The target is a chemotaxis phosphatase CheX-like domain-containing protein from an unclassified Campylobacter: MFRAVEDSIKHFFEEILKGKLTQREHIEGELYGAAIMLKSEIEGEFNFYLFFSKEVFEHFRLVFLQNVTFHEGDFCDLAKECANEIIGYAKMKLNEKGGDYVLGIPEYLGRVDFENFKLDRALTFDLNGALLRVGYKKI

The starting binder is a 116-residue nanobody (VHH): EVKLVESGGGLVQPGGSLRLSCAASGSTVRFVIMGWYRQTPGKQRDLVADIVFRLPRYYGDSVKGRFTISRDNTKNTVYLQMNSLKPEDTAVYYCYGRDDNDVDYWGQGTQVTVSS

The site is mostly helical, with a hydrophobic patch (target Phe12, Ile16, Phe60, Phe64 and Leu65) beside the acidic Glu81 and Glu85. The binder covers it mainly with its CDR1 and CDR2 loops, while CDR3 reaches target His11, Ile16 and Lys18. Numbering is sequential along each chain and follows no antibody scheme. All structures and binding effects here come from computation rather than experiment.

Each mutant is built on and compared with the incumbent, the best design so far.

## Mutant 1

What happens when the binder takes Arg30Tyr, Val32Trp, Val52Ile and Asp100Tyr?

Prediction: The mutant comes out far behind, with no reliable placement on the target. Binder position 30 gives up the charge that pairs with target Glu85, and larger side chains may crowd target Ile16 and Phe64. No single edit can be blamed.

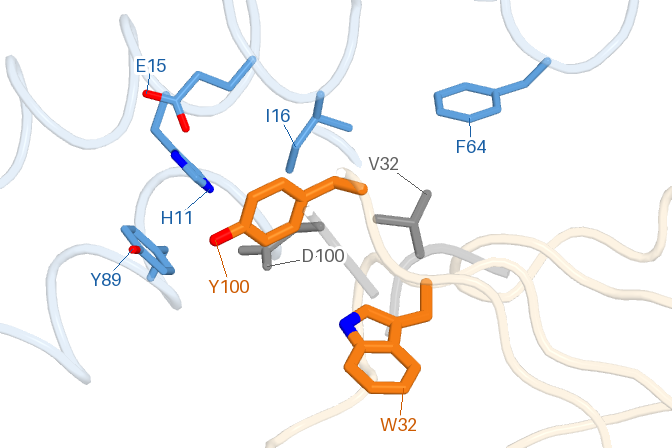
Asp100Tyr and Val32Trp are overlaid on the incumbent's pose, old side chains gray and new ones orange, with target residues including His11, Ile16 and Phe64 in blue. The close-ups each come from a single predicted structure, whose polar contacts are dashed; the text counts only contacts that most of the models share.

## Mutant 2

How do Val32Glu, Val52Gln, Phe53Met and Arg54Val fare?

Prediction: They are computed to be highly unfavorable, and the binding geometry becomes uncertain. Both original valines touch target Phe64, where polar replacements probably fit poorly. Val54 also cannot keep the salt bridge to target Glu81.

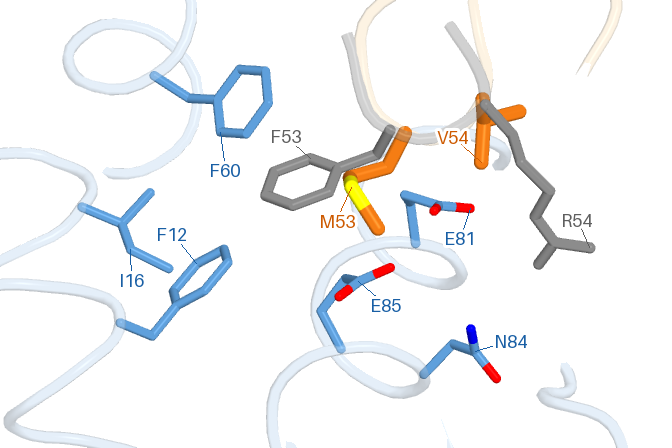
Phe53Met and Arg54Val are overlaid on the incumbent's pose near target Phe12, Phe60 and Glu81.

## Mutant 3

What does Phe53Tyr do in CDR2?

Prediction: The mutant is inferior by the score. The ring still meets target Phe12, Phe60, Glu81 and Glu85 but leaves Ile16, and the binder's framework Asn73 loses its hydrogen bond to Glu85. The added hydroxyl may be awkward in this partly hydrophobic spot.

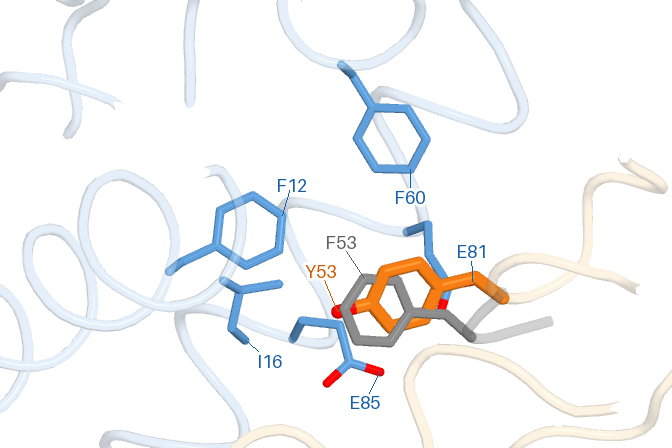
Phe53Tyr is shown among target Phe12, Ile16, Phe60, Glu81 and Glu85.

## Mutant 4

Does Leu55Phe, also in CDR2, help or hurt?

Prediction: It is predicted to be harmful. Leucine touches only target Phe60, while phenylalanine adds Leu65, Asp77, Leu78 and Glu81. However, binder Arg54 loses its salt bridge to Glu81, and binder Asn73 its hydrogen bond to Glu85. The extra packing apparently fails to repay those losses.

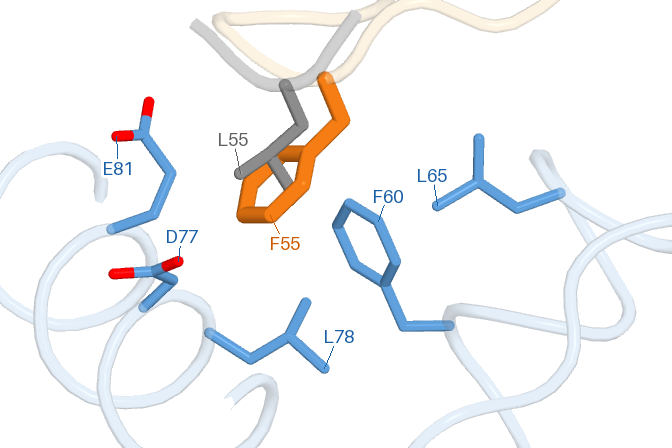
Leu55Phe appears with target Phe60, Leu65, Asp77, Leu78 and Glu81.

## Mutant 5

What follows from Phe53Lys?

Prediction: The binder is predicted to bind far more weakly, and no dependable complex emerges. Lysine could in principle pair with target Glu81 or Glu85, but it probably cannot replace a ring resting against Phe12, Ile16 and Phe60.

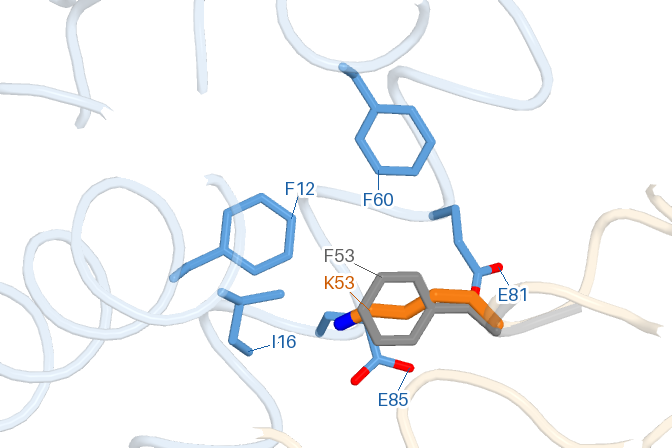
Phe53Lys is overlaid on the incumbent's pose beside target Phe12, Phe60, Glu81 and Glu85.

## Mutant 6

How does the binder respond to Arg30Phe, Val32Leu, Arg57Leu and Asp100Leu?

Prediction: It falls far behind and cannot be placed with confidence. Three charged interface residues turn hydrophobic, including the partner of target Glu85. Lost polar character may matter, but the individual effects cannot be separated.

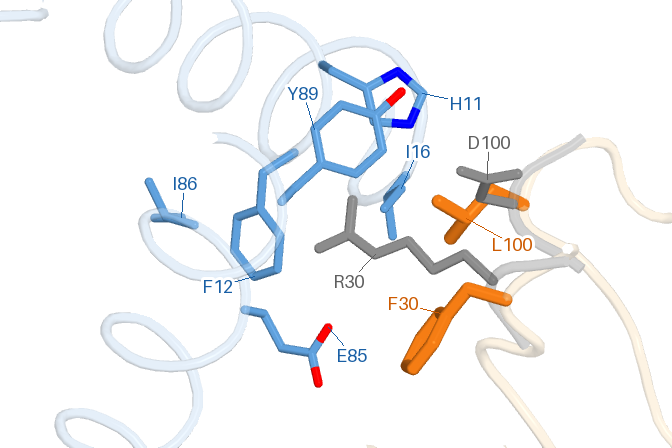
Asp100Leu and Arg30Phe are overlaid on the incumbent's pose near target His11, Ile16, Glu85 and Tyr89.

## Mutant 7

What is the effect of Arg30Gly, Val52Met, Arg54Asn and Arg57Ala?

Prediction: The set is computed to be strongly unfavorable, leaving the pose unresolved. The original arginines reach target Glu85, Tyr89, Glu81, Phe64 and Leu65, so shortening all three plausibly sacrifices both packing and charge pairing.

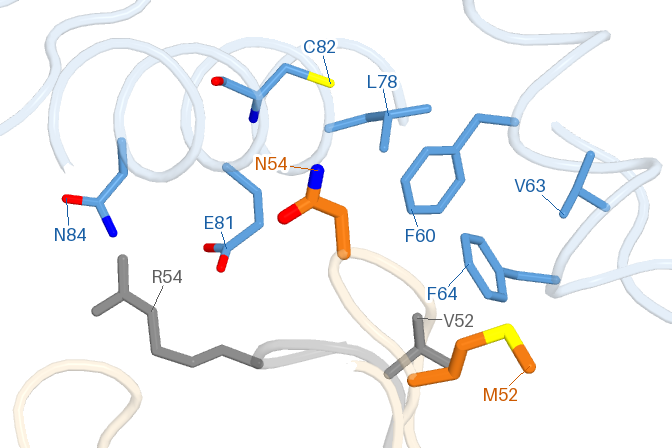
Val52Met and Arg54Asn are overlaid on the incumbent's pose by target Phe60, Phe64 and Glu81.

## Mutant 8

Where do Phe53Leu, Leu55Phe, Arg57Tyr and Asp102Glu leave the design?

Prediction: It is far inferior by the score, without a trustworthy pose. Leu55Phe is already unfavorable alone. Removing the ring at binder position 53 may add to the cost, as may lengthening the acid that pairs with target Lys18.

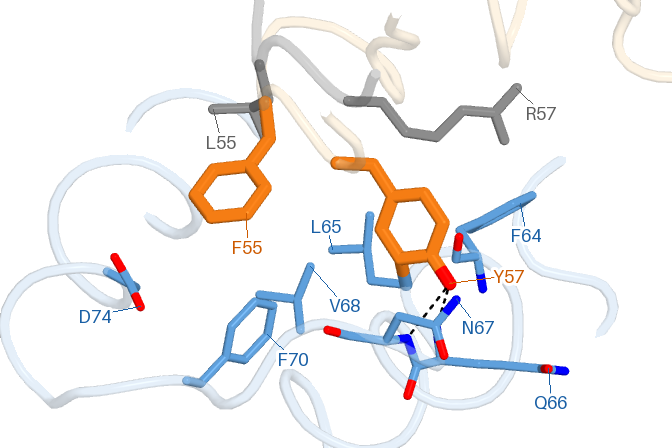
Arg57Tyr and Leu55Phe are drawn with target Phe64, Leu65, Phe70 and Asp74.

## Mutant 9

How does Phe53Trp compare with the incumbent?

Prediction: It comes out far behind, with no convincing binding mode. Tryptophan remains aromatic but may be too bulky for the space that phenylalanine occupies between target Phe12, Ile16 and Phe60.

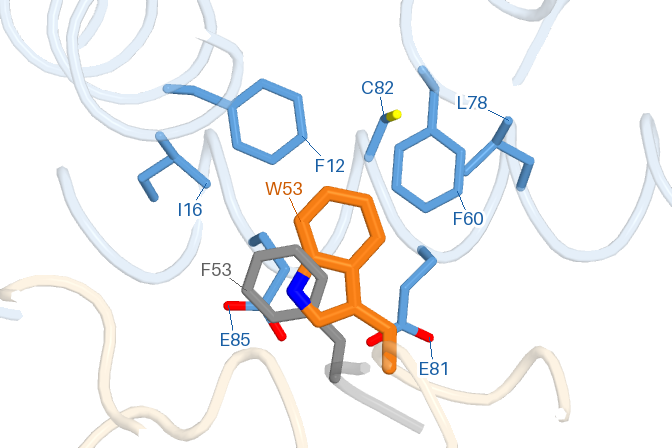
Phe53Trp is shown with target Phe12, Ile16, Phe60 and Leu78.

## Mutant 10

What do Val52Thr, Phe53Ser, Arg57Ile and Asp100Glu do together?

Prediction: They are predicted to be very harmful, and the new contacts cannot be read reliably. Serine probably leaves target Phe12 and Phe60 poorly covered, though the other edits may contribute. The starting design remains the incumbent.

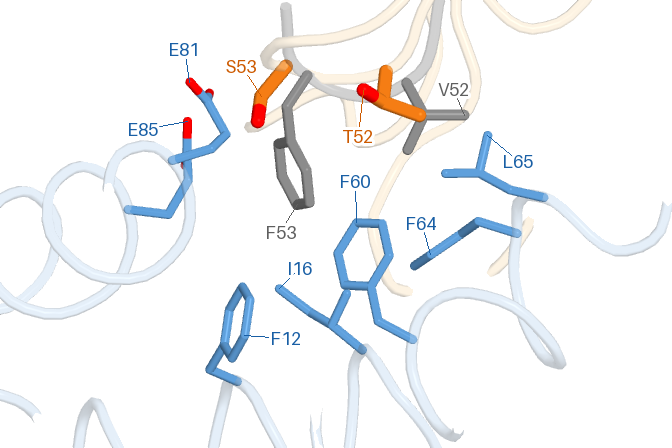
Phe53Ser and Val52Thr are overlaid on the incumbent's pose near target Phe12, Phe60 and Phe64.

## Mutant 11

What does Arg30Trp do in CDR1?

Prediction: The mutant is predicted to bind more tightly and becomes the incumbent. Arginine touches target Tyr89 and holds Glu85 through a salt bridge and a hydrogen bond to its backbone. Tryptophan still hydrogen-bonds to Glu85 and lies against Glu85, Gly88, Tyr89 and Met92.

Glycine leaves room on a helix surface, and covering it with a broad ring seems to outweigh losing both the salt bridge and binder Asn73's hydrogen bond to Glu85. Tyrosine and phenylalanine appear here only alongside other edits, so their own effects are unknown.

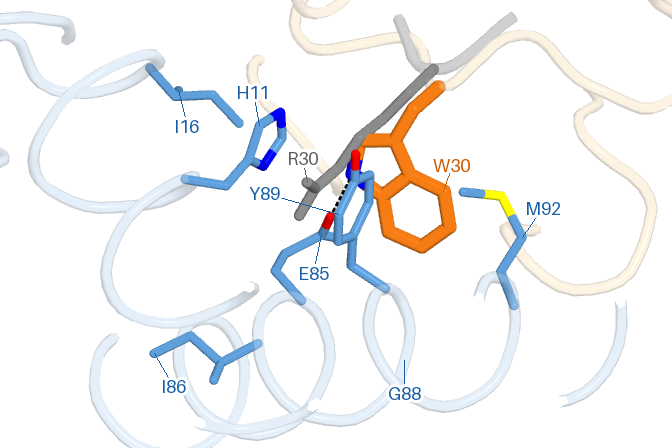
Arg30Trp appears with target Glu85, Gly88, Tyr89 and Met92.

## Mutant 12

How do Trp30Tyr, Val52Leu, Arg54Ser and Leu55Phe fare?

Prediction: The combination is computed to be very unfavorable, and its placement is uncertain. Tyrosine may cover target Gly88 and Met92 less well, serine cannot form a salt bridge with target Glu81, and Leu55Phe is a setback when tried alone.

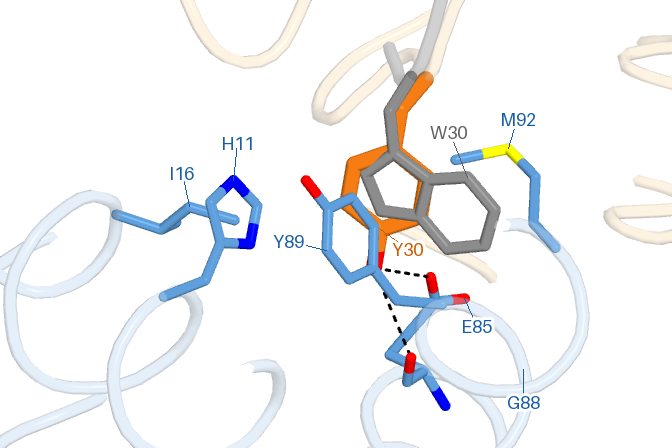
Trp30Tyr is drawn with target Glu85, Gly88, Tyr89 and Met92.

## Mutant 13

What comes of Val52Leu and Leu55Arg in CDR2, with Asn101Lys and Val103Asn in CDR3?

Prediction: The mutant comes out ahead, and all four edits are carried forward. Binder Leu52 reaches target Phe60 and Leu65 as well as Phe64. Position 55 trades contact with target Phe60 and Glu81 for packing against Leu65 and a salt bridge to Asp74. Binder Arg57 also gains a hydrogen bond to the backbone of Phe64.

Neither CDR3 position has a lasting target contact before or after, so the CDR2 pair is the likelier cause, although no edit is isolated. Val52Leu also appears in mutant 12: a losing combination does not rule out each of its members.

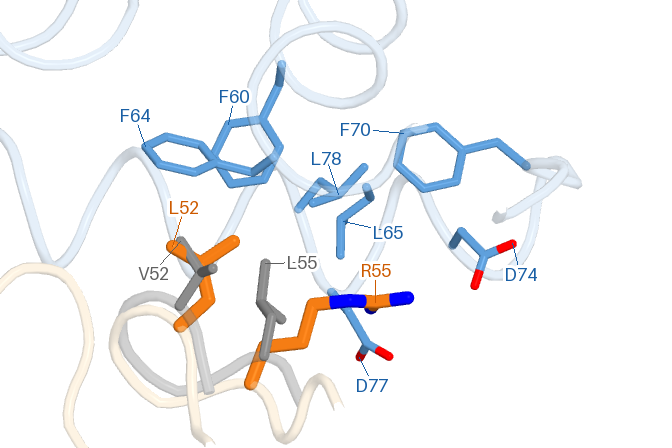
Leu55Arg and Val52Leu are shown with target Phe60, Phe64, Leu65 and Asp74.

## Mutant 14

Do Phe31Trp in CDR1 and Tyr58Phe in CDR2 help or hurt?

Prediction: The mutant is superior by the score and takes over as incumbent. Position 31 has no consistent target contact in either form, Phe58 only grazes target Phe64 where tyrosine has no steady contact, and binder Arg55 stops touching target Leu65. These contacts do not explain the gain.

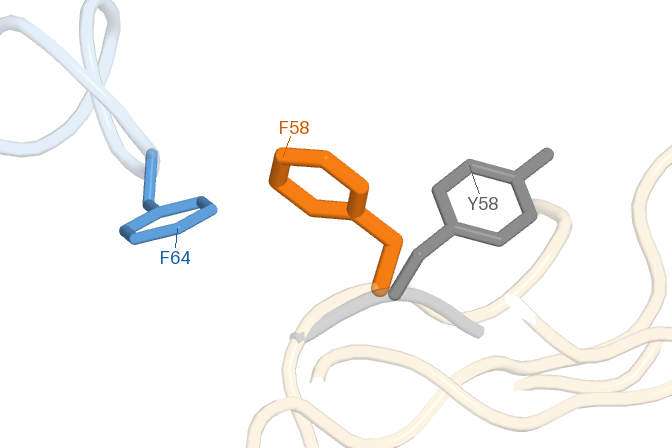
Tyr58Phe appears beside target Phe64.

## Mutant 15

What happens with Leu52Pro and Arg57Leu?

Prediction: The binder is predicted to bind much more weakly and lacks a credible pose. Proline may distort CDR2 and give up leucine's packing against target Phe60 and Phe64. Replacing binder Arg57 may also cost its hydrogen bond to the Phe64 backbone.

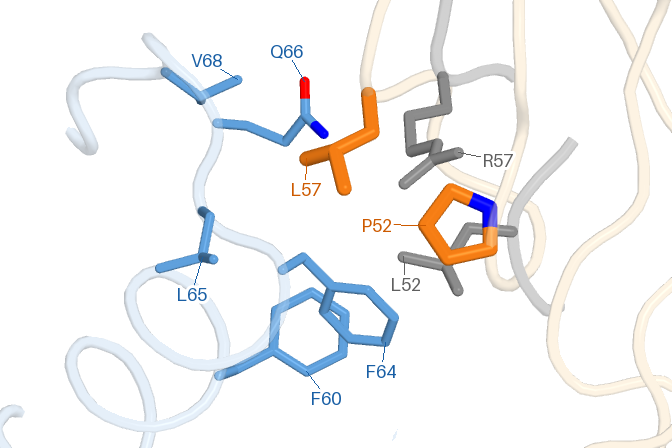
Arg57Leu and Leu52Pro are drawn with target Phe60, Phe64 and Leu65.

## What this target wants

The best design overall is mutant 14, which carries Arg30Trp, Phe31Trp, Val52Leu, Leu55Arg, Tyr58Phe, Asn101Lys and Val103Asn. It comes out far ahead of the start in the prediction, with a confidently modelled interface.

Its sequence is: EVKLVESGGGLVQPGGSLRLSCAASGSTVWWVIMGWYRQTPGKQRDLVADILFRRPRFYGDSVKGRFTISRDNTKNTVYLQMNSLKPEDTAVYYCYGRDDKDNDYWGQGTQVTVSS

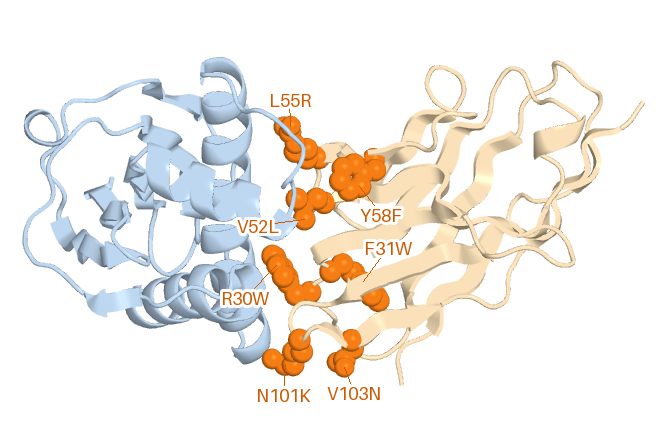
The final complex shows the target in pale blue and the binder in pale orange, with side chains that differ from the start as orange spheres.

The predictions favor a closely fitted hydrophobic center: binder Phe53 against target Phe12 and Phe60, with aliphatic Val32 and Leu52 covering target Ile16, Phe60 and Phe64. They also favor tryptophan at binder position 30, over target Gly88, Tyr89 and Met92, the only gain traced to a single edit.

Around that center, the favored design supplies polar partners. Binder Arg55 pairs with target Asp74, and binder Asp102 with target Lys18. Hydrogen bonds join binder Arg54 to target Glu81 and Asn84, binder Arg57 to the target's Phe64 backbone, and binder Asp100 to target His11.

The predictions argue against tyrosine, tryptophan or lysine at binder position 53, and against phenylalanine at 55 despite its extra contacts. Every mutant replacing binder Val32, Arg54, Arg57, Asp100 or Asp102 also falls far behind, but always with other edits present, so the case for keeping each of these is less direct.